Editing a minibinder against an acyl carrier protein

The target is an acyl carrier protein from Actinomycetes.

Target sequence: MRATTSSRLTRTVSTRPETEEYPVTQDAAQGVSQLHTAVRSIVAEELEIEPEELTENANFEEEYEADSLSLLAIVARFEHELSVVIPSDRVGEMVNLDMVLKLVSENSGAGSDV

Starting binder sequence: SPRRRFKQRLRRKFKKPGISEETLDRHVDEALRESREAGELNPQVLRFADLVRRHMKEALRRERERRANQ

Co-folded model of the target and the binder:
């Protein structure tokens, strides 16, 4: 009925290998992709559009009716949620998603020295 | 959302030209007061307001420095 010895191996309480098959921290490349996804989500939300409506080269002001306050709201969320600070004299360059992603990458604190 | 309504309150105030640093602070304070009276003050609104002040004051300071260097 019960090969108790074998069934007791299901206890494996002393060793808990978490997830060795997919290392969560192998490279910054996954962090960059997650960063870009977060940027897209924040931008879309503050422009009051769906993320699927953002295209990389669409001008925010012309296509989505963005104004300076929407851009500043985006910058505020980058600082708080992503720890990315866009220099104040570069905010005017945030004219489309491509430029935003460039600025975020240039100002991300993803340096090796924590 | 309270942040969207605060943005709208501030947007109406910035439509007027001739913004000085003192006028900027007044506009932000007035919009914050309106949000507070509506029961819509929260950390997101406060962080946005702080960013607006900081960003715009830095822009004004940069403009003054440019003129002084000329």
């Amino acid at each position: 009925m019960r090969a108790t010895t074998s069934s007791r191996l299901t206890r494996t309480v002393s060793t808990r290998p978490e997830t060795e098959e997919y290392p969560v921290t192998q490279d910054a490349a996954q962090g960059v992709s997650q960063l870009h996804t977060a940027v897209r989500s924040i931008v879309a939300e503050e422009l009051e559009i769906e993320p699927e409506e953002l295209t990389e080269n669409a001008n925010f002001e012309e296509e989505y009716e963005a104004d300076s306050l929407s851009l500043l709201a985006i910058v505020a969320r980058f600082e708080h949620e992503l720890s990315v600070v866009i220099p104040s004299d570069r905010v005017g360059e945030m004219v489309n998603l491509d430029m935003v992603l460039k600025l975020v990458s240039e100002n991300s604190g993803a340096g090796s020295d924590v | 959302s309270p942040r969207r309504r605060f943005k709208q309150r501030l947007r109406r105030k910035f439509k007027k030209p001739g913004i000085s640093e003192e006028t900027l602070d007044r506009h932000v304070d007035e919009a914050l007061r309106e949000s507070r009276e509506a029961g819509e003050l929260n950390p997101q609104v406060l962080r946005f307001a702080d960013l607006v002040r900081r960003h715009m004051k830095e822009a004004l300071r940069r403009e003054r420095e440019r003129r002084a260097n000329q």

Every structure and effect on binding here is a computed prediction, presumably a reasonable guess, and none has been measured.

1. Should the binder edits R to Y at position 11 and L to F at position 51 go forward? No; predicted binding falls sharply. In the starting design, R11 forms a salt bridge with target D67 and rests on L69, while binder L51 sits against target L72, V75 and A76. The candidate cannot be placed reliably on the target, so neither edit can be singled out.

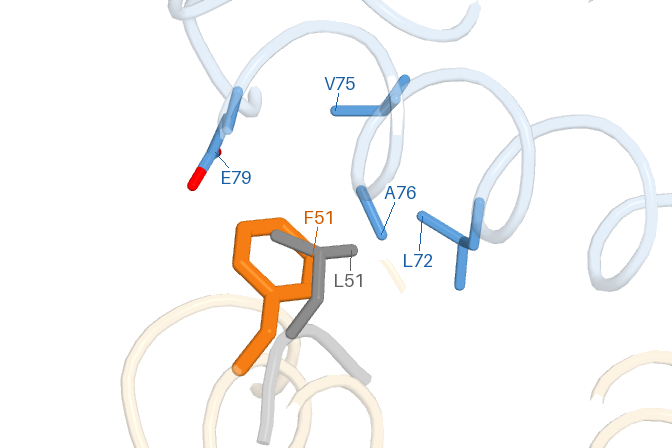
L to F at position 51, overlaid on the starting pose, with the old side chain gray, the new orange and target L72, V75, A76 and E79 blue. Dashes in these pictures mark polar contacts in a single prediction; the discussion ignores those that don't recur across predictions.

2. What does R to S at position 3 do to binding? It brings a large predicted improvement, and this candidate becomes the baseline. R3, in helix 1, pairs with target E46 but also lies near the target's positive R77. Serine makes no lasting contact, which suggests that relieving the repulsion outweighs losing the salt bridge.

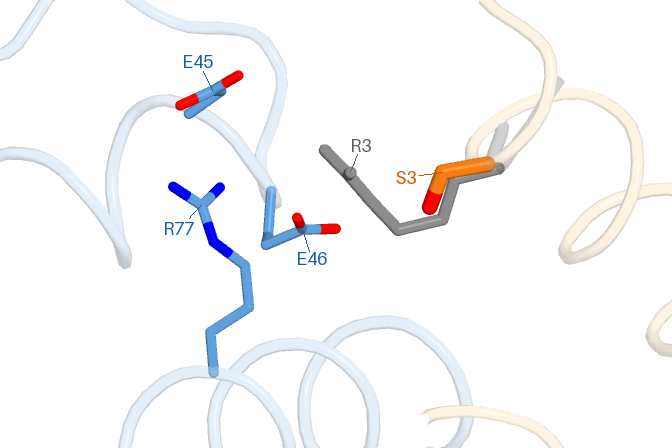
R to S at position 3, with target E45, E46 and R77.

3. Where does a candidate with F to W at position 14 and F to M at position 48 land? Far below the baseline, by prediction. W14 keeps the contact with target L69, but M48 reaches only target A73, where F48 also covers L72. The binder's polar links to target E79 and S88 vanish too. Losing the ring at 48 may matter, though either edit could be responsible.

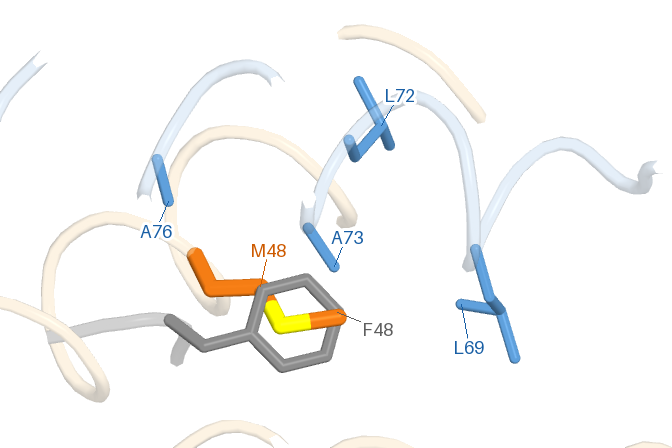
F to M at position 48, with target L69, L72, A73 and A76.

4. Is L to P at position 51 good or bad for binding? It is predicted to be very bad. Leucine spans target L72, V75 and A76, whereas proline keeps only A76. Proline also lacks a backbone hydrogen-bond donor, so it probably disturbs helix 3.

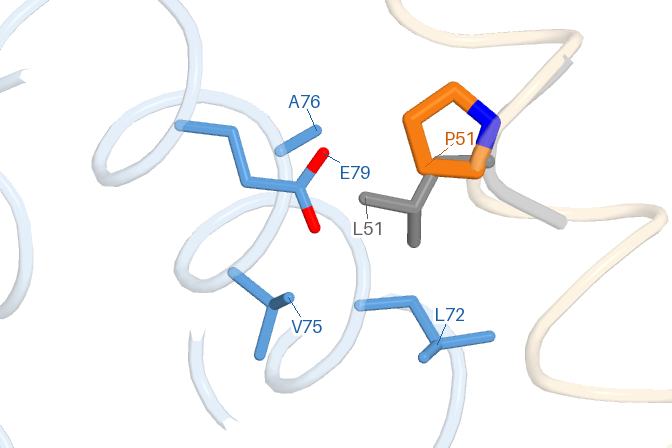
L to P at position 51, with target L72, V75, A76 and E79.

5. Should R to Y at position 4 go into affinity maturation? No; it is expected to undermine binding severely. Both side chains lie against target E48, so the local contact does not explain the drop. Farther away, binder R54 loses its salt bridge to target E79, and binder E58 its hydrogen bond to target S88.

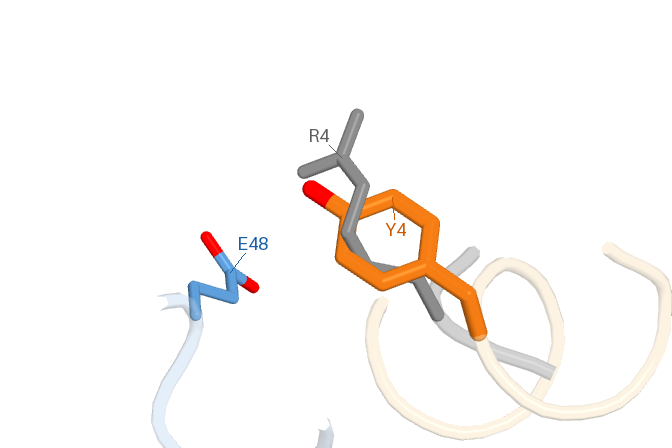
R to Y at position 4, with target E48.

6. How does binding respond to S to M at position 3? Predicted binding hardly changes, so serine stays. Methionine only grazes target E46, and serine has no stable partner. This fits the idea that the earlier gain comes from removing arginine.

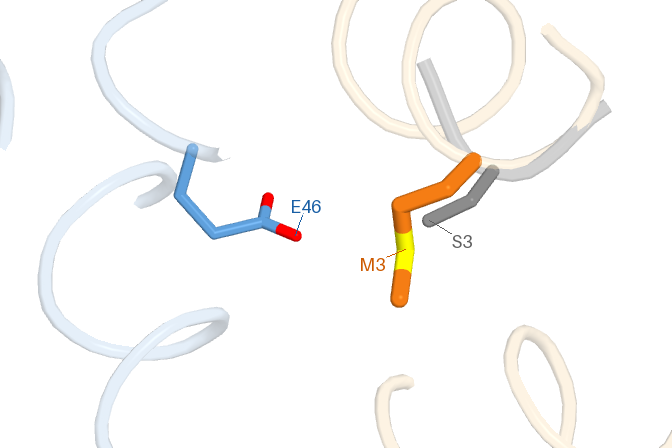
S to M at position 3, with target E46.

7. Where does H to F at position 55 leave the design? Far below the baseline in predicted binding. Histidine touches target L72 and hydrogen-bonds to S88. Phenylalanine keeps target L72 and adds V91, but cannot make that bond. Binder E58 also lets go of S88, and binder R47 of target H80, so lost polar anchoring is a plausible cause.

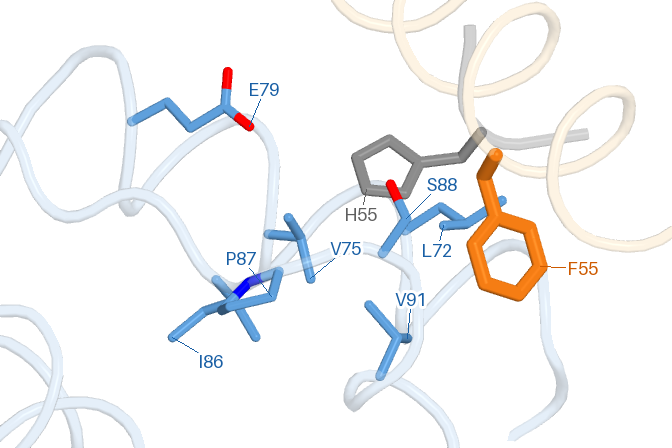
H to F at position 55, with target L72, V75, S88 and V91.

8. Are Q to I at position 44 and R to A at position 47 good or bad together? Bad; modelled binding weakens. Q44 only brushes target E46 and R77, while isoleucine settles against target H80. Alanine still touches H80 but gives up arginine's hydrogen bond to it, which may cost more than the new packing returns.

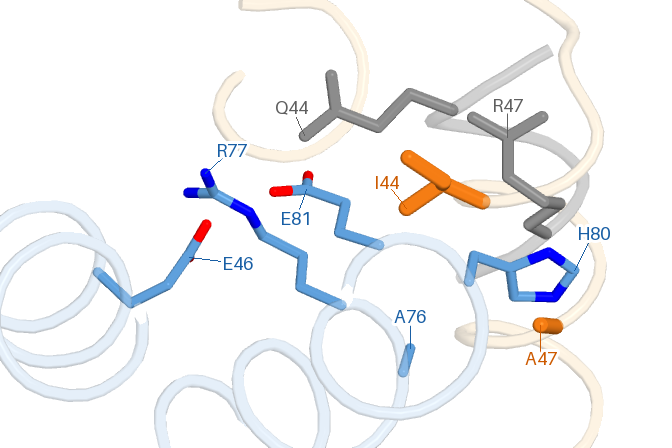
Q to I at position 44 and R to A at position 47, with target E46, R77 and H80.

9. Should Q to L at position 44 and H to F at position 55 go forward? Yes; predicted binding improves, and both join the baseline. Unlike glutamine, L44 nestles against target A76, R77 and H80. F55 again trades target S88 for V91, and binder R47 takes over from R54 in pairing with target E79. Since F55 alone fares badly in candidate 7, leucine appears to supply the gain, at least alongside F55.

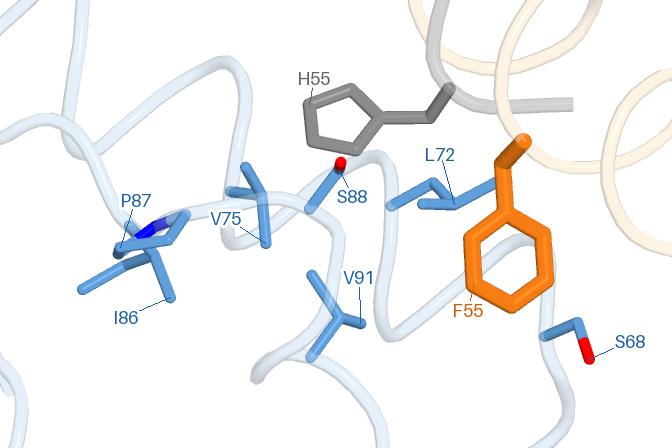
H to F at position 55, with target S68, L72, S88 and V91.

10. What comes of R to M at position 4 with F to L at position 14? Computed binding improves, making this the baseline. M4 lies against target E48, which R4 by now only skims, and L14 keeps phenylalanine's contact with target L69. Closer packing along helix 1 may help, but neither edit is tested alone.

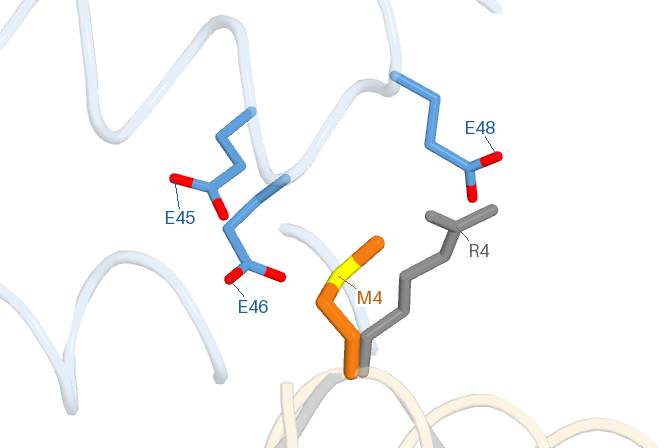
R to M at position 4, with target E45, E46 and E48.

11. How does F to Y at position 48 compare with the baseline? It is predicted to be on par, and phenylalanine stays. Tyrosine still covers target L72 and A73, and swaps packing against target L69 for a hydrogen bond to its backbone. The exchange seems roughly even.

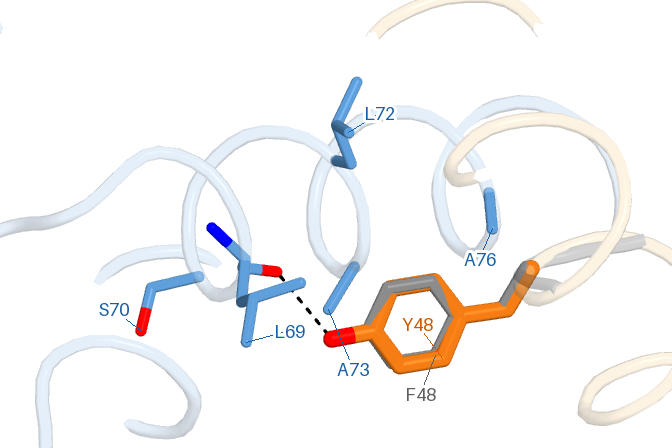
F to Y at position 48, with target L69, L72 and A73.

12. Is L to I at position 44 with R to K at position 47 good or bad? Bad for predicted binding. Lysine preserves the salt bridge to target E79 and adds packing. Isoleucine keeps target H80 and gains E81, but leaves A76 and R77. Its branch near the backbone may suit this patch less well, although lysine could contribute to the decline.

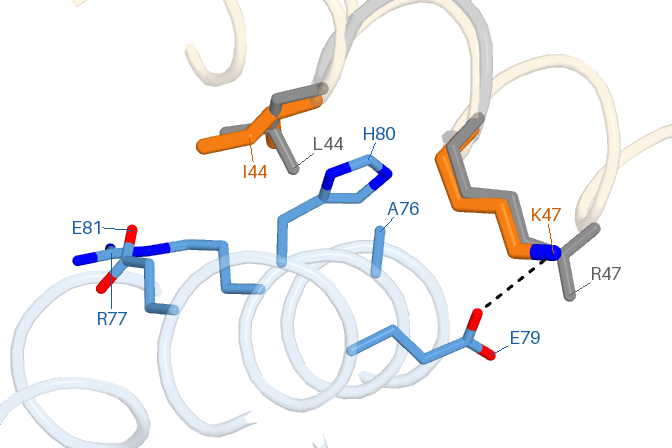
L to I at position 44 and R to K at position 47, with target A76, R77, E79, H80 and E81.

13. Do L to F at position 44 and F to L at position 55 belong in affinity maturation? No; binding is expected to be much weaker. Of leucine's target partners, F44 retains only R77, while L55 meets target V75 in place of L72 and V91. Both sites are still hydrophobic, so shape probably matters.

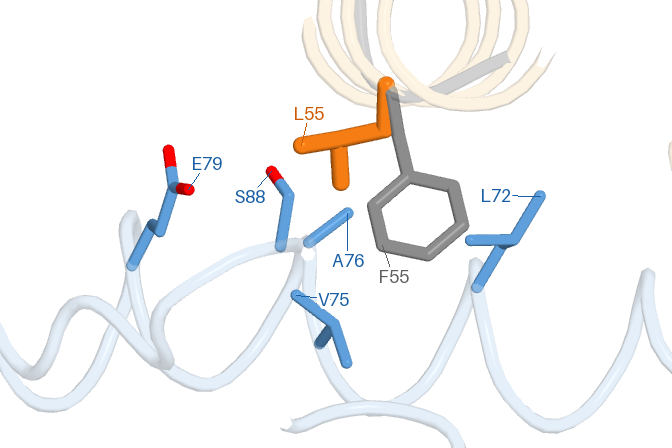
F to L at position 55, with the old binder overlaid on the new pose beside target L72, V75 and S88.

14. What is the effect of P to S at position 43 with L to H at position 44? Predicted binding is heavily impaired. Serine loses proline's faint contact with target H80. Histidine leaves the target's A76, R77 and H80 and merely brushes E81. That lost packing is the likelier cause, though replacing proline could also alter helix 3.

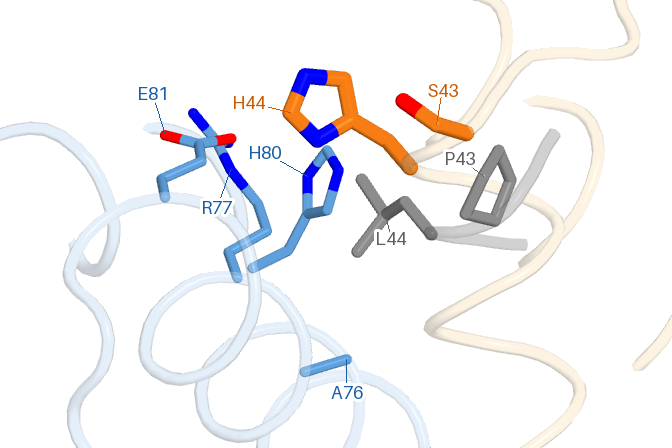
P to S at position 43 and L to H at position 44, with target A76, R77, H80 and E81.

15. Where do F to V at position 48 and F to L at position 55 put the candidate? Far beneath the baseline, as modelled. V48 holds target A73 but loses L69 and L72. L55 keeps target L72 and exchanges V91 for S88. The smaller side chains probably leave this hydrophobic surface poorly covered.

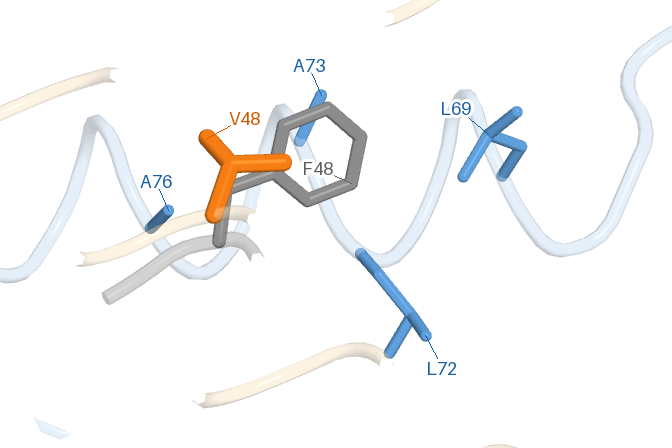
F to V at position 48, with target L69, L72, A73 and A76.

16. Do L to W at position 44 and R to N at position 47 help or hurt? They hurt predicted binding greatly. Tryptophan keeps target R77 and H80 but misses A76, and neutral asparagine cannot replace arginine's salt bridge to target E79. Binder K7 also loses its hydrogen bond to target S70, suggesting that the disturbance reaches helix 1.

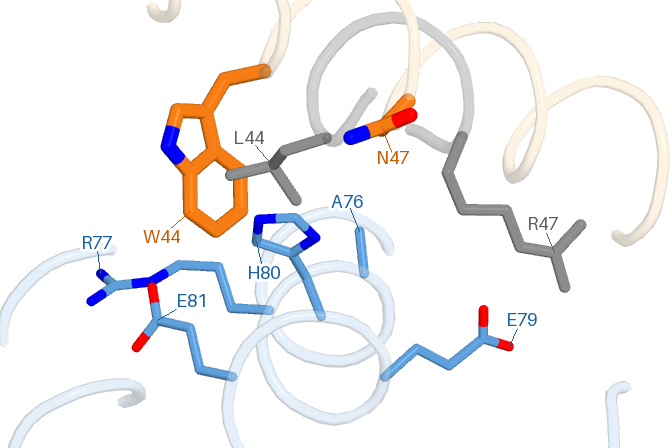
L to W at position 44 and R to N at position 47, with target A76, R77, E79 and H80.

17. Should L to V at position 51 go forward? It is optional; predicted binding is about the same, and the baseline keeps leucine. Valine holds target V75 and A76 and adds L72, while binder F48 slips off target L69 and binder L44 off target A76. Gains and losses appear to balance.

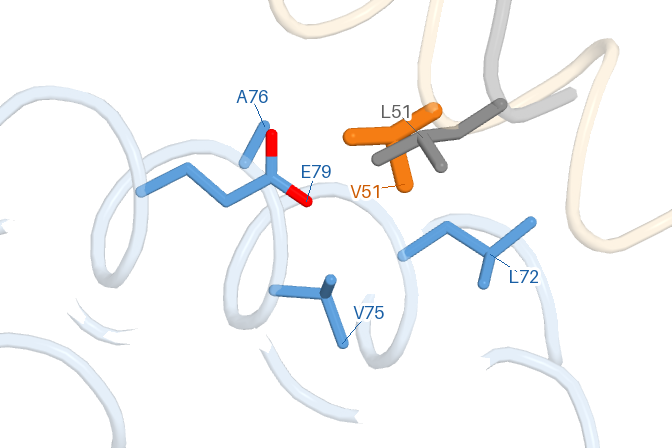
L to V at position 51, with target L72, V75, A76 and E79.

18. What happens with L to M at position 10 and R to E at position 11? Computed binding drops steeply. Both positions still touch target L69, but glutamate forfeits arginine's salt bridges to target E48 and D67 and its hydrogen bond to S70. It also puts a negative charge beside D67, making the charge reversal the likely cause.

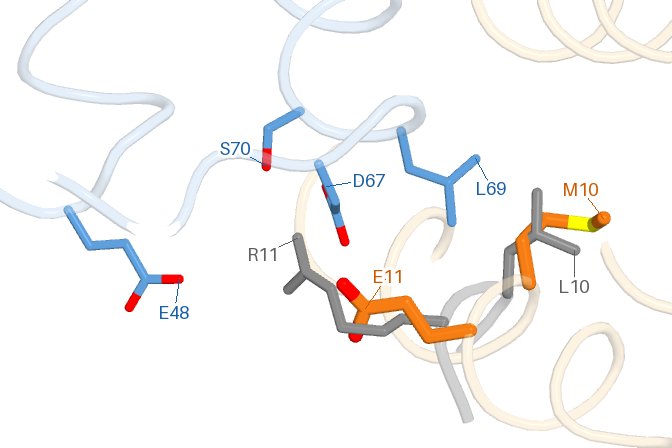
L to M at position 10 and R to E at position 11, with target E48, D67, L69 and S70.

The best design overall is candidate 10, which is predicted to bind far better than the start. It carries R to S at position 3, R to M at position 4, F to L at position 14, Q to L at position 44 and H to F at position 55.

Final binder sequence: SPSMRFKQRLRRKLKKPGISEETLDRHVDEALRESREAGELNPLVLRFADLVRRFMKEALRRERERRANQ

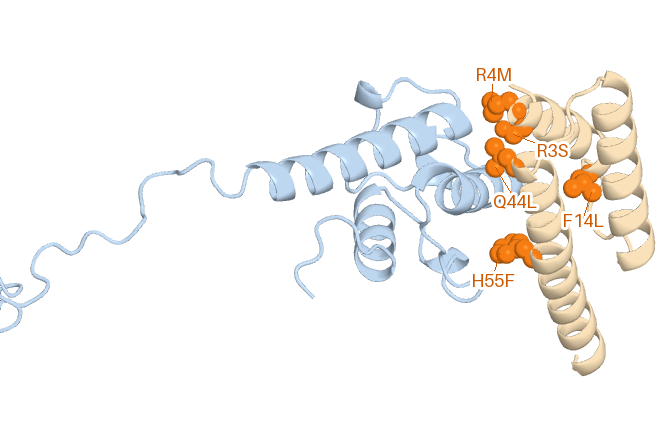
The final complex, with the target pale blue, the binder pale orange and side chains that differ from the start as orange spheres.

The predictions favor a binder that covers the target's hydrophobic stretch from L69 to A76 and meets the surrounding acidic residues with positive charges. On helix 1, binder K7 pairs with target E46, and binder R11 with target E48 and D67. Binder L10 and L14 surround target L69, helped by V52 and M56 from helix 3. Position 3 does well uncharged, and methionine appears to suit position 4.

On helix 3, the predictions favor leucine at 44 against target A76, R77 and H80, a positive side chain at 47 for target E79, phenylalanine or tyrosine at 48, and leucine or valine at 51. Phenylalanine at 55 covers target L72 and V91, but comes out ahead only in company with binder L44. The predictions argue against arginine at 3, tyrosine at 4 and proline at 51. Less certainly, because the evidence comes from paired edits, they also discourage replacing binder R11 or L44, removing the charge at 47, or exchanging the rings at 48 and 55 for smaller side chains.